# Side-chain swaps in a minibinder against RecX

The site on regulatory protein RecX from Brevinema andersonii poses a problem of mixed chemistry. Leucines, isoleucines and aromatic rings lie among amides and charged groups, so a binder must cover nonpolar surface without stranding the polar atoms beside it. Every structure here, and every gain, loss or tie, was computed rather than measured.

Target sequence: MEKYTLEQLQNKILYFINYRIRSRQEVLVKLKQLAATEDQIHALMDQLVSHGLLDDERFIHFFINENLYVKKRSISYTKQVLKQKGFKEHLINDALLEFLEYNEFSELEQAVHALKQKYSTNSILESKKMLAFLGRRGFSYSVAFDAVKLYLRNDHNFE

Starting binder, 65 residues: MKKLSKEEKSEAFKIAMDLIEEFQYMEDRIKENGKSGDDKAKEKVNKIARKAILYFLKALFKSDN

This is the structural model for those sequences.
């Protein structure tokens, strides 16, 4: 009947969360993949929430910080992925406003930083690759174009 | 036998999650920027710390009735 005991499921989910921060939906999908019963899912989700191990507002804030600071993604890309993960837009926007309140952020400056992380040389012959790279990171064409121009001139006013 | 208060358990869980976030942030930064001389040592420490955190979380969970 039950594939795993509640304790076995607890240990698997703690390993899953310890590997990286998870949303409530990610843990739910994992528990279904482990063939947890509805009663087991309910009990474990309640325990995880009550202990603060599952907190979607915390996940959204971490995701925004990781994508904007570490991965040098655009705001547009970051919002789109969070929407695809099923978060309500007002929660996403509230978290973004909080991030921007405490952090200086410019889409142009961000795009230039992404080019500096990716490329070691300022060759105009690679400008098409740079535009494509910035496009994949969710920057608009106008921002990407301006960022490549600034990067290729070796004049990075946003550093 | 020594038992943690509700407040101590809540704080312990919060500490564990803060550490998971910090180590995840560190690992993601290394992946995006490439490895430097110190990054091998940091990754080794990170792996050891994550294992310790996992056992800490398991113990906290079992202390529930």
């Amino acid at each position: 009947m039950e594939k795993y005991t509640l304790e076995q499921l607890q240990n698997k989910i703690l390993y899953f969360i310890n590997y990286r921060i998870r949303s409530r939906q990610e843990v739910l999908v994992k528990l279904k993949q482990l063939a947890a019963t509805e009663d087991q899912i309910h009990a474990l989700m309640d325990q995880l929430v009550s202990h603060g191990l599952l907190d979607d507002e915390r996940f959204i804030h971490f995701f925004i910080n990781e994508n904007l600071y570490v991965k040098k993604r655009s705001i547009s890309y970051t919002k789109q992925v969070l929407k695809q993960k099923g978060f309500k837009e007002h929660l996403i926007n509230d978290a973004l406003l909080e991030f921007l309140e405490y952090n200086e952020f410019s889409e142009l400056e961000q795009a230039v930083h992404a080019l500096k992380q990716k490329y070691s040389t300022n060759s105009i012959l690679e400008s098409k690759k740079m535009l494509a790279f910035l496009g994949r990171r969710g920057f608009s064409y106008s921002v990407a174009f301006d960022a490549v121009k600034l990067y290729l001139r070796n004049d990075h006013n946003f550093e | 036998m020594k038992k943690l208060s509700k407040e101590e358990k809540s704080e312990a869980f919060k500490i564990a999650m803060d550490l998971i976030e910090e180590f995840q942030y560190m690992e993601d930064r290394i992946k995006e920027n490439g490895k430097s001389g110190d990054d091998k040592a940091k990754e080794k420490v990170n792996k050891i710390a994550r294992k310790a955190i996992l056992y800490f979380l398991k113990a906290l969970f079992k202390s529930d009735n």

Each design was built on the running best and compared with it. Swaps always refer to binder residues.

## E32->D/L54->V

In the first helix, E32 touched target V70 and K71 and formed a salt bridge with R137. In the second, L54 lay against target L14, Y15 and N18. Predicted engagement of the target by this variant waned. D32 only grazed K71, and V54 lost L14, suggesting that the shorter side chains lacked reach.

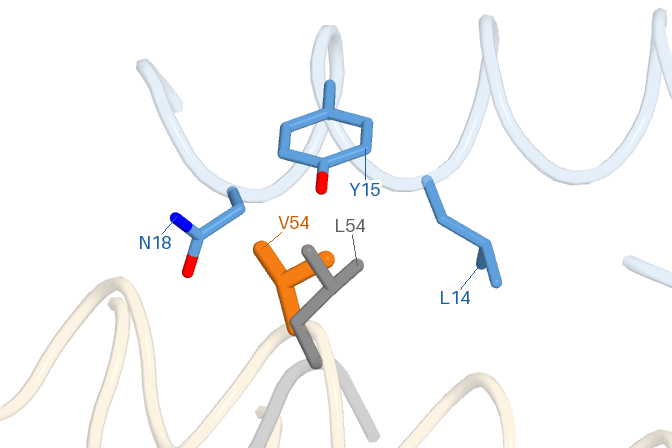
L54->V beside target L14, Y15 and N18, with the old side chain gray, the new one orange and target residues blue. The close-ups each come from a single predicted structure, whose polar contacts are dashed; the discussion ignores those that don't recur across predictions.

## K14->R/E21->D

First-helix K14 brushed target R58, while E21 formed a salt bridge with it and also touched I21 and F62. Modelled binding after these swaps deteriorated. R14 stayed marginal. D21 kept the bridge and F62 but lost I21, so preserving the charge was apparently not enough.

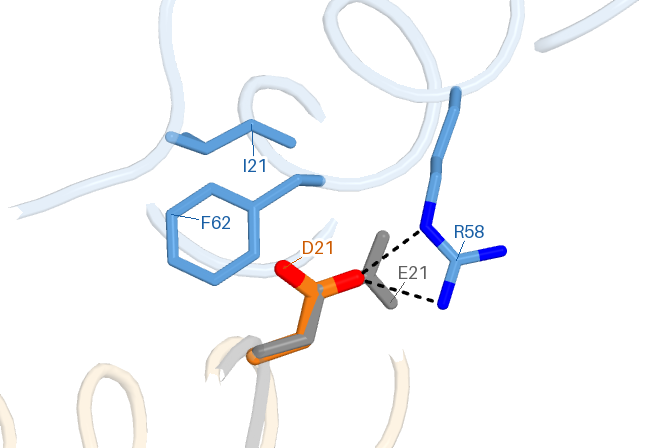
E21->D with target I21, R58 and F62.

## R29->L/R50->I/K58->Y

R29, in the first helix, skimmed target V70. In the second, R50 hydrogen-bonded to the backbone of target N18 and Y19, and K58 rested against N11. Computed binding was far weaker. The variant could not be placed reliably. Isoleucine cannot make arginine's side-chain hydrogen bonds, but no single swap could be blamed.

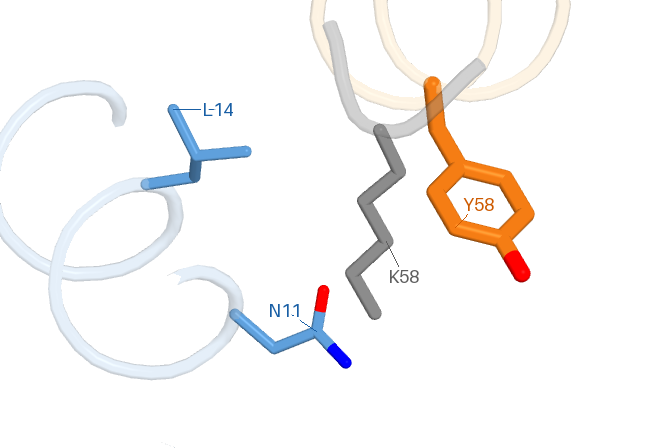
K58->Y near target N11 and L14, with the variant laid onto the earlier design's pose.

## K58->M/F61->M

K58 touched target N11, and F61, a turn further along, sat among target Q10, L14, Q47, L48, H51 and L53. Predicted engagement intensified, and this design became the running best. M58 added L14, while M61 kept only Q10, L14 and Q47. Flexible, uncharged methionines may have suited the surface around L14 despite the lost contacts, though neither swap was tested alone.

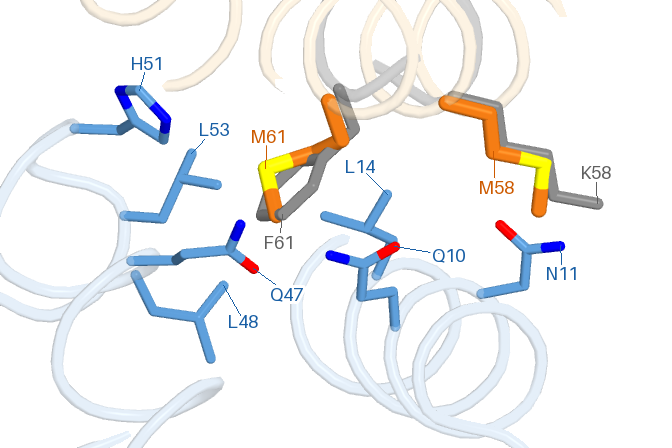
K58->M/F61->M with target Q10, N11, L14, Q47, L48, H51 and L53.

## F13->Y/R50->L/L54->A

First-helix F13 met target H51 and L53, R50 hydrogen-bonded to target N18, and L54 covered L14, Y15 and N18. Binding was predicted to deteriorate. Y13 kept the same partners, but L50 lost the side-chain bond to the N18 backbone and A54 lost L14. These losses probably outweighed new contacts from M58 to target Y15 and from M61 to L48.

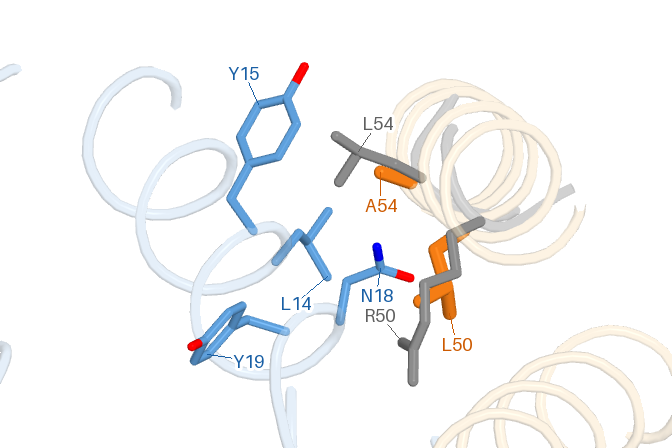
R50->L/L54->A with target L14, Y15, N18 and Y19.

## K14->Y/Y25->W

K14 had only a faint contact with target R58, and first-helix Y25 leaned on target N65 and V70. The computed result was essentially unaltered binding, and the swaps were not kept. Y14 remained peripheral, while W25 added target E66 and Y69. The patch seemed to accept a larger ring without rewarding it.

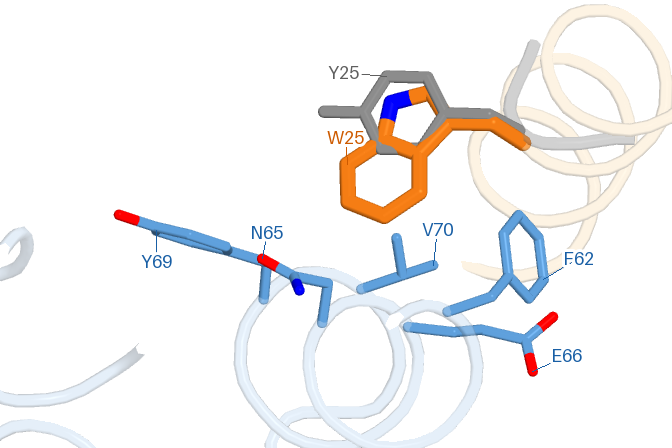
Y25->W with target F62, N65, E66, Y69 and V70.

## Q24->F/Y25->V/D28->K

Along the first helix, Q24 touched target R20 and F62 and hydrogen-bonded to the I21 backbone, Y25 met N65 and V70, and D28 sat near the like-charged E66. Modelled engagement waned. F24 lost the hydrogen bond, V25 reached only F62, and K28 hardly met E66 or V70. Reversing the charge produced no salt bridge, and the missing ring at 25 probably added to the cost.

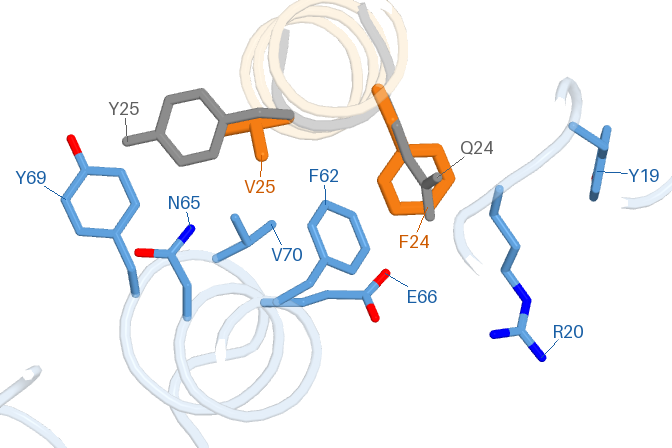
Q24->F/Y25->V with target R20, F62, N65, V70 and neighbours.

## E21->A/Q24->L/M58->F

E21 held target I21, R58 and F62, Q24 met R20, I21 and F62, and M58 touched N11 and L14. Predicted binding remained comparable, so the running best stood. A21 made little contact, and binder D18 also lost its salt bridge to R58. L24 settled against target Y19, R20 and I21, F58 kept the same partners, and binder R29 and E32 reached target Y69. Gains and losses may have cancelled.

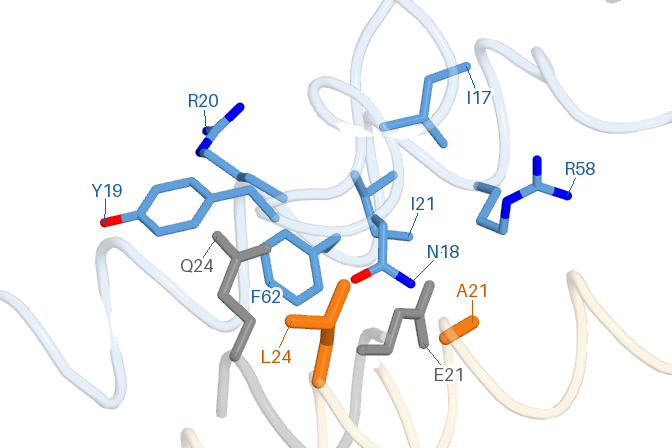
E21->A/Q24->L with target Y19, R20, I21, R58, F62 and neighbours.

## Q24->L/Y25->F/E32->Y

Q24 still bonded to the target I21 backbone beside R20 and F62, Y25 touched N65 and V70, and E32 by now only skirted V70 and K71. Tighter binding was computed, and this design became the running best, retaining both methionines. L24 fitted against target Y19, R20, I21 and F62, F25 spanned F62, N65, Y69 and V70, and Y32 lay on V70 and K71. Binder R50 gained another hydrogen bond to N18. Broader nonpolar cover was the likely benefit, credited to the three swaps jointly.

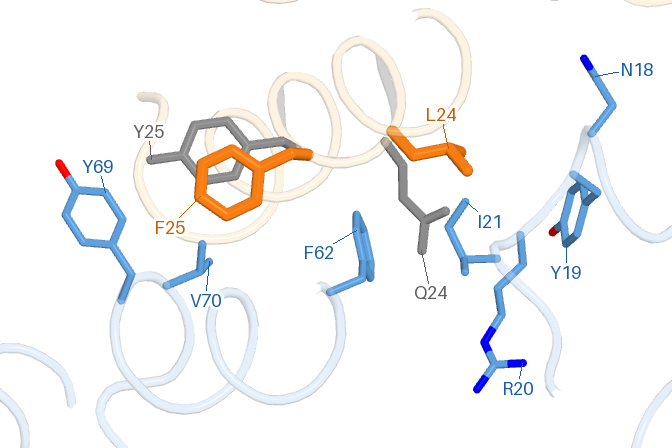
Q24->L/Y25->F with target Y19, R20, I21, F62, Y69, V70 and nearby N18.

## L24->V/R50->N

L24 touched target Y19, R20, I21 and F62, and R50 hydrogen-bonded to both the backbone and side chain of target N18. Predicted engagement waned sharply. V24 lost Y19 and I21, N50 kept only the bond made by its own backbone, and binder M17 left target R58. Both replacements seemed too short, although each preserved its position's nonpolar or polar character.

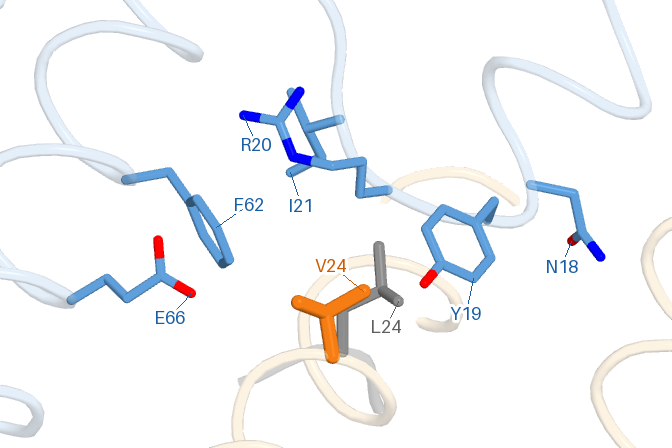
L24->V with target Y19, R20, I21, F62 and neighbours.

## E21->Y/R29->I/L54->W

E21 touched target I21 and F62, paired with R58 and hydrogen-bonded to H61. R29 rested on target Y69, and L54 on L14, Y15 and N18. Modelled binding deteriorated. Y21 made neither polar link, and I29 drew back from Y69. W54 kept its partners and bonded to the target N11 backbone, but binder M58 lost L14 and M17 lost R58. The bulky rings may have displaced their neighbours.

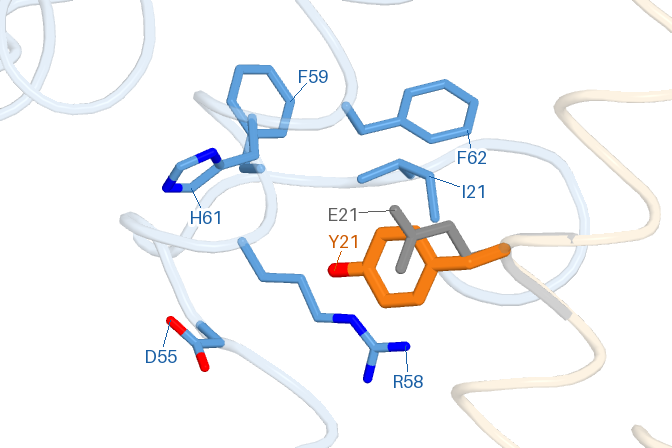
E21->Y with target I21, R58, H61, F62 and neighbours.

## I20->S/L24->Y

First-helix I20 lay against target N18, and L24 against Y19, R20, I21 and F62. Computed binding was weaker. S20 hydrogen-bonded to N18 and Y24 to target E66, but Y24 lost Y19 and I21, and binder R50 traded its bond to the N18 side chain for one to the Y19 backbone. The new polar links apparently did not repay the lost packing.

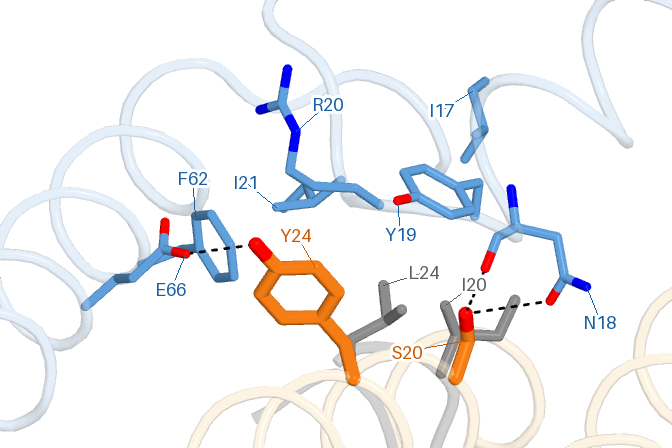
I20->S/L24->Y with target N18, Y19, R20, I21, F62, E66 and nearby I17.

## D28->Q/L54->G

D28 pressed against the like-charged target E66, and L54 covered L14, Y15 and N18. Engagement was predicted to wane greatly. Q28 still touched E66, now without repulsion, but G54 was left with a trace of contact to N18, and binder L24 lost target Y19. Glycine was the likelier cause, since it uncovers the patch and tends to destabilize helices.

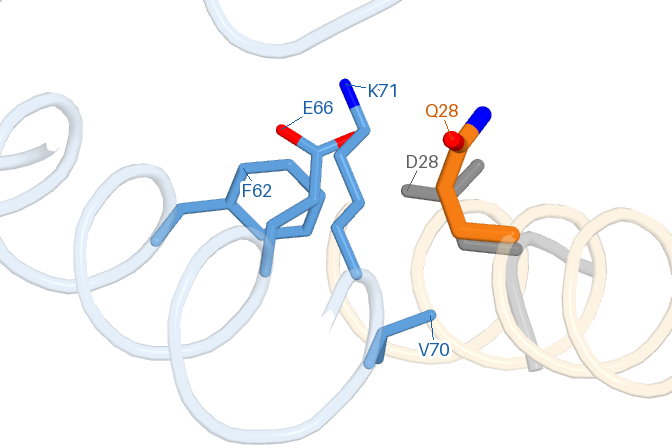
D28->Q with target F62, E66, V70 and K71.

## L24->E/F25->V/M58->D

L24 and F25 together covered target Y19, R20, I21, F62, N65, Y69 and V70, while M58 met N11 and L14. Predicted binding deteriorated severely, and no dependable arrangement of the complex emerged. Putting carboxylates against nonpolar surface while removing a ring plausibly disrupted the contacts of both helices.

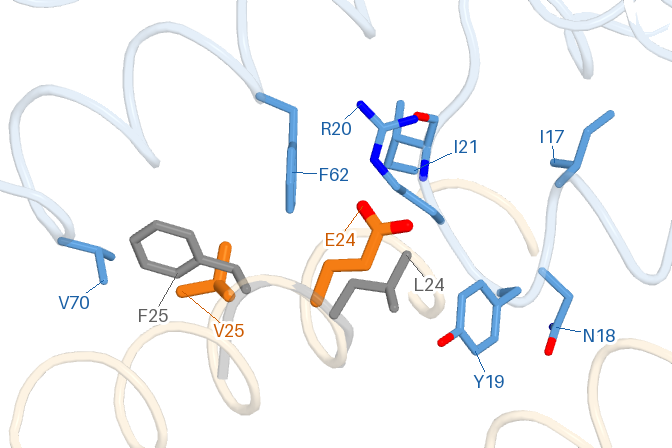
L24->E/F25->V near target Y19, R20, I21, F62 and V70, with the variant laid onto the earlier design's pose.

## E21->Y/D28->E/M61->Q

E21 made its polar links to target R58 and H61, D28 bordered E66, and M61 touched Q10, L14 and Q47. The calculation gave weaker binding. Y21 again lost both links, E28 still faced a like charge, and Q61 kept its partners while adding a hydrogen bond to Q47. That bond seemingly could not offset the changes at 21, though a polar group beside L14 may also have hurt.

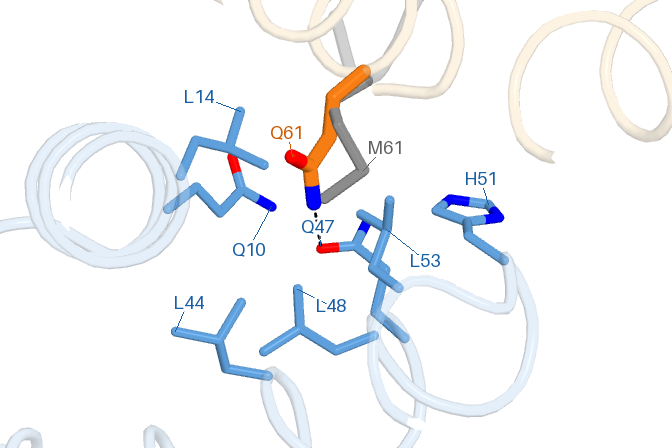
M61->Q with target Q10, L14, Q47 and neighbours.

## F25->Y/L54->S

F25 spanned target F62, N65, Y69 and V70, and L54 lay over L14, Y15 and N18. Modelled engagement fell steeply. Y25 lost Y69 and V70, S54 retained only Y15, and binder L24 lost target Y19. Tyrosine had served at 25 in earlier running bests, so the small, polar serine was the stronger suspect.

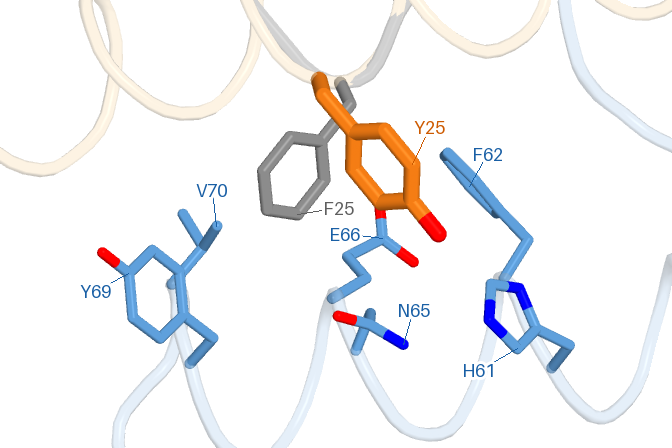
F25->Y with target F62, N65, Y69, V70 and neighbours.

## K40->E/E43->L

K40 and E43, early in the second helix, had no lasting contact with the target. Predicted binding remained comparable, and the swaps were not carried forward. Neither new side chain found a partner, which probably explains why changes of charge mattered so little.

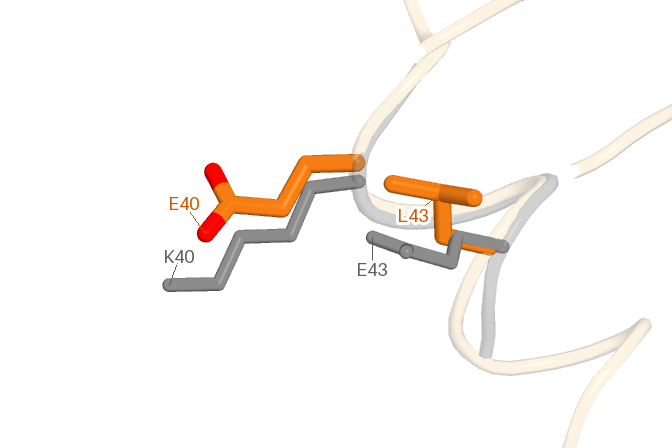
K40->E/E43->L, with no target residue close enough to draw.

## F25->A/R29->H/M61->A

F25 covered target F62, N65, Y69 and V70, R29 touched Y69, and M61 met Q10, L14 and Q47. Much weaker binding was computed, with the binder's placement left uncertain. The alanines presumably stripped packing from both ends of the interface at once, though the histidine's share was unknown.

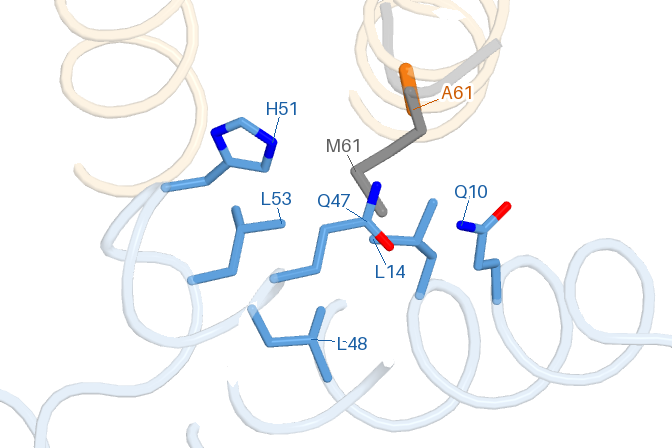
M61->A near target Q10, L14 and Q47, with the variant laid onto the earlier design's pose.

## The resulting binder

The best design overall carried Q24->L/Y25->F/E32->Y/K58->M/F61->M. It was predicted to bind far better than the start, with a confidently modelled interface.

Final sequence: MKKLSKEEKSEAFKIAMDLIEEFLFMEDRIKYNGKSGDDKAKEKVNKIARKAILYFLMALMKSDN

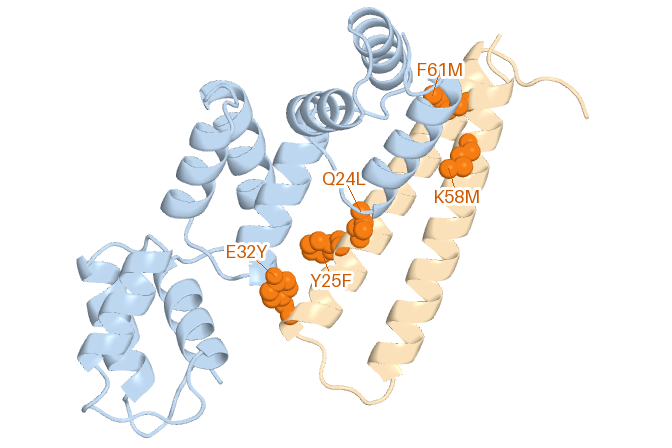
The final complex, with the target pale blue, the binder pale orange and side chains differing from the start as orange spheres.

## What this target asks of a binder

The predictions favored two nonpolar patches with polar anchors between them, although swaps always came in groups and each preference is an inference. On the first helix, they favored leucine at 24 against target Y19, R20, I21 and F62, an aromatic ring at 25 over F62, N65, Y69 and V70, and tyrosine at 32 against V70 and K71. On the second, they favored leucine at 54 and methionines at 58 and 61 around target L14. Binder F13, M17 and L57 completed the packing near target L53.

The favored anchors were binder R50, hydrogen-bonded to target N18, and binder E21, paired with target R58 and H61, although one design lost E21 without a net penalty. Salt bridges from binder D18 to target R58 and from binder K62 to target E7 also remained.

The predictions argued against shrinking binder positions 24, 25, 50, 54 or 61, putting large rings at 21, 24 or 54, and placing acids at 24 or 58. No design that traded nonpolar cover for extra hydrogen bonds came out ahead.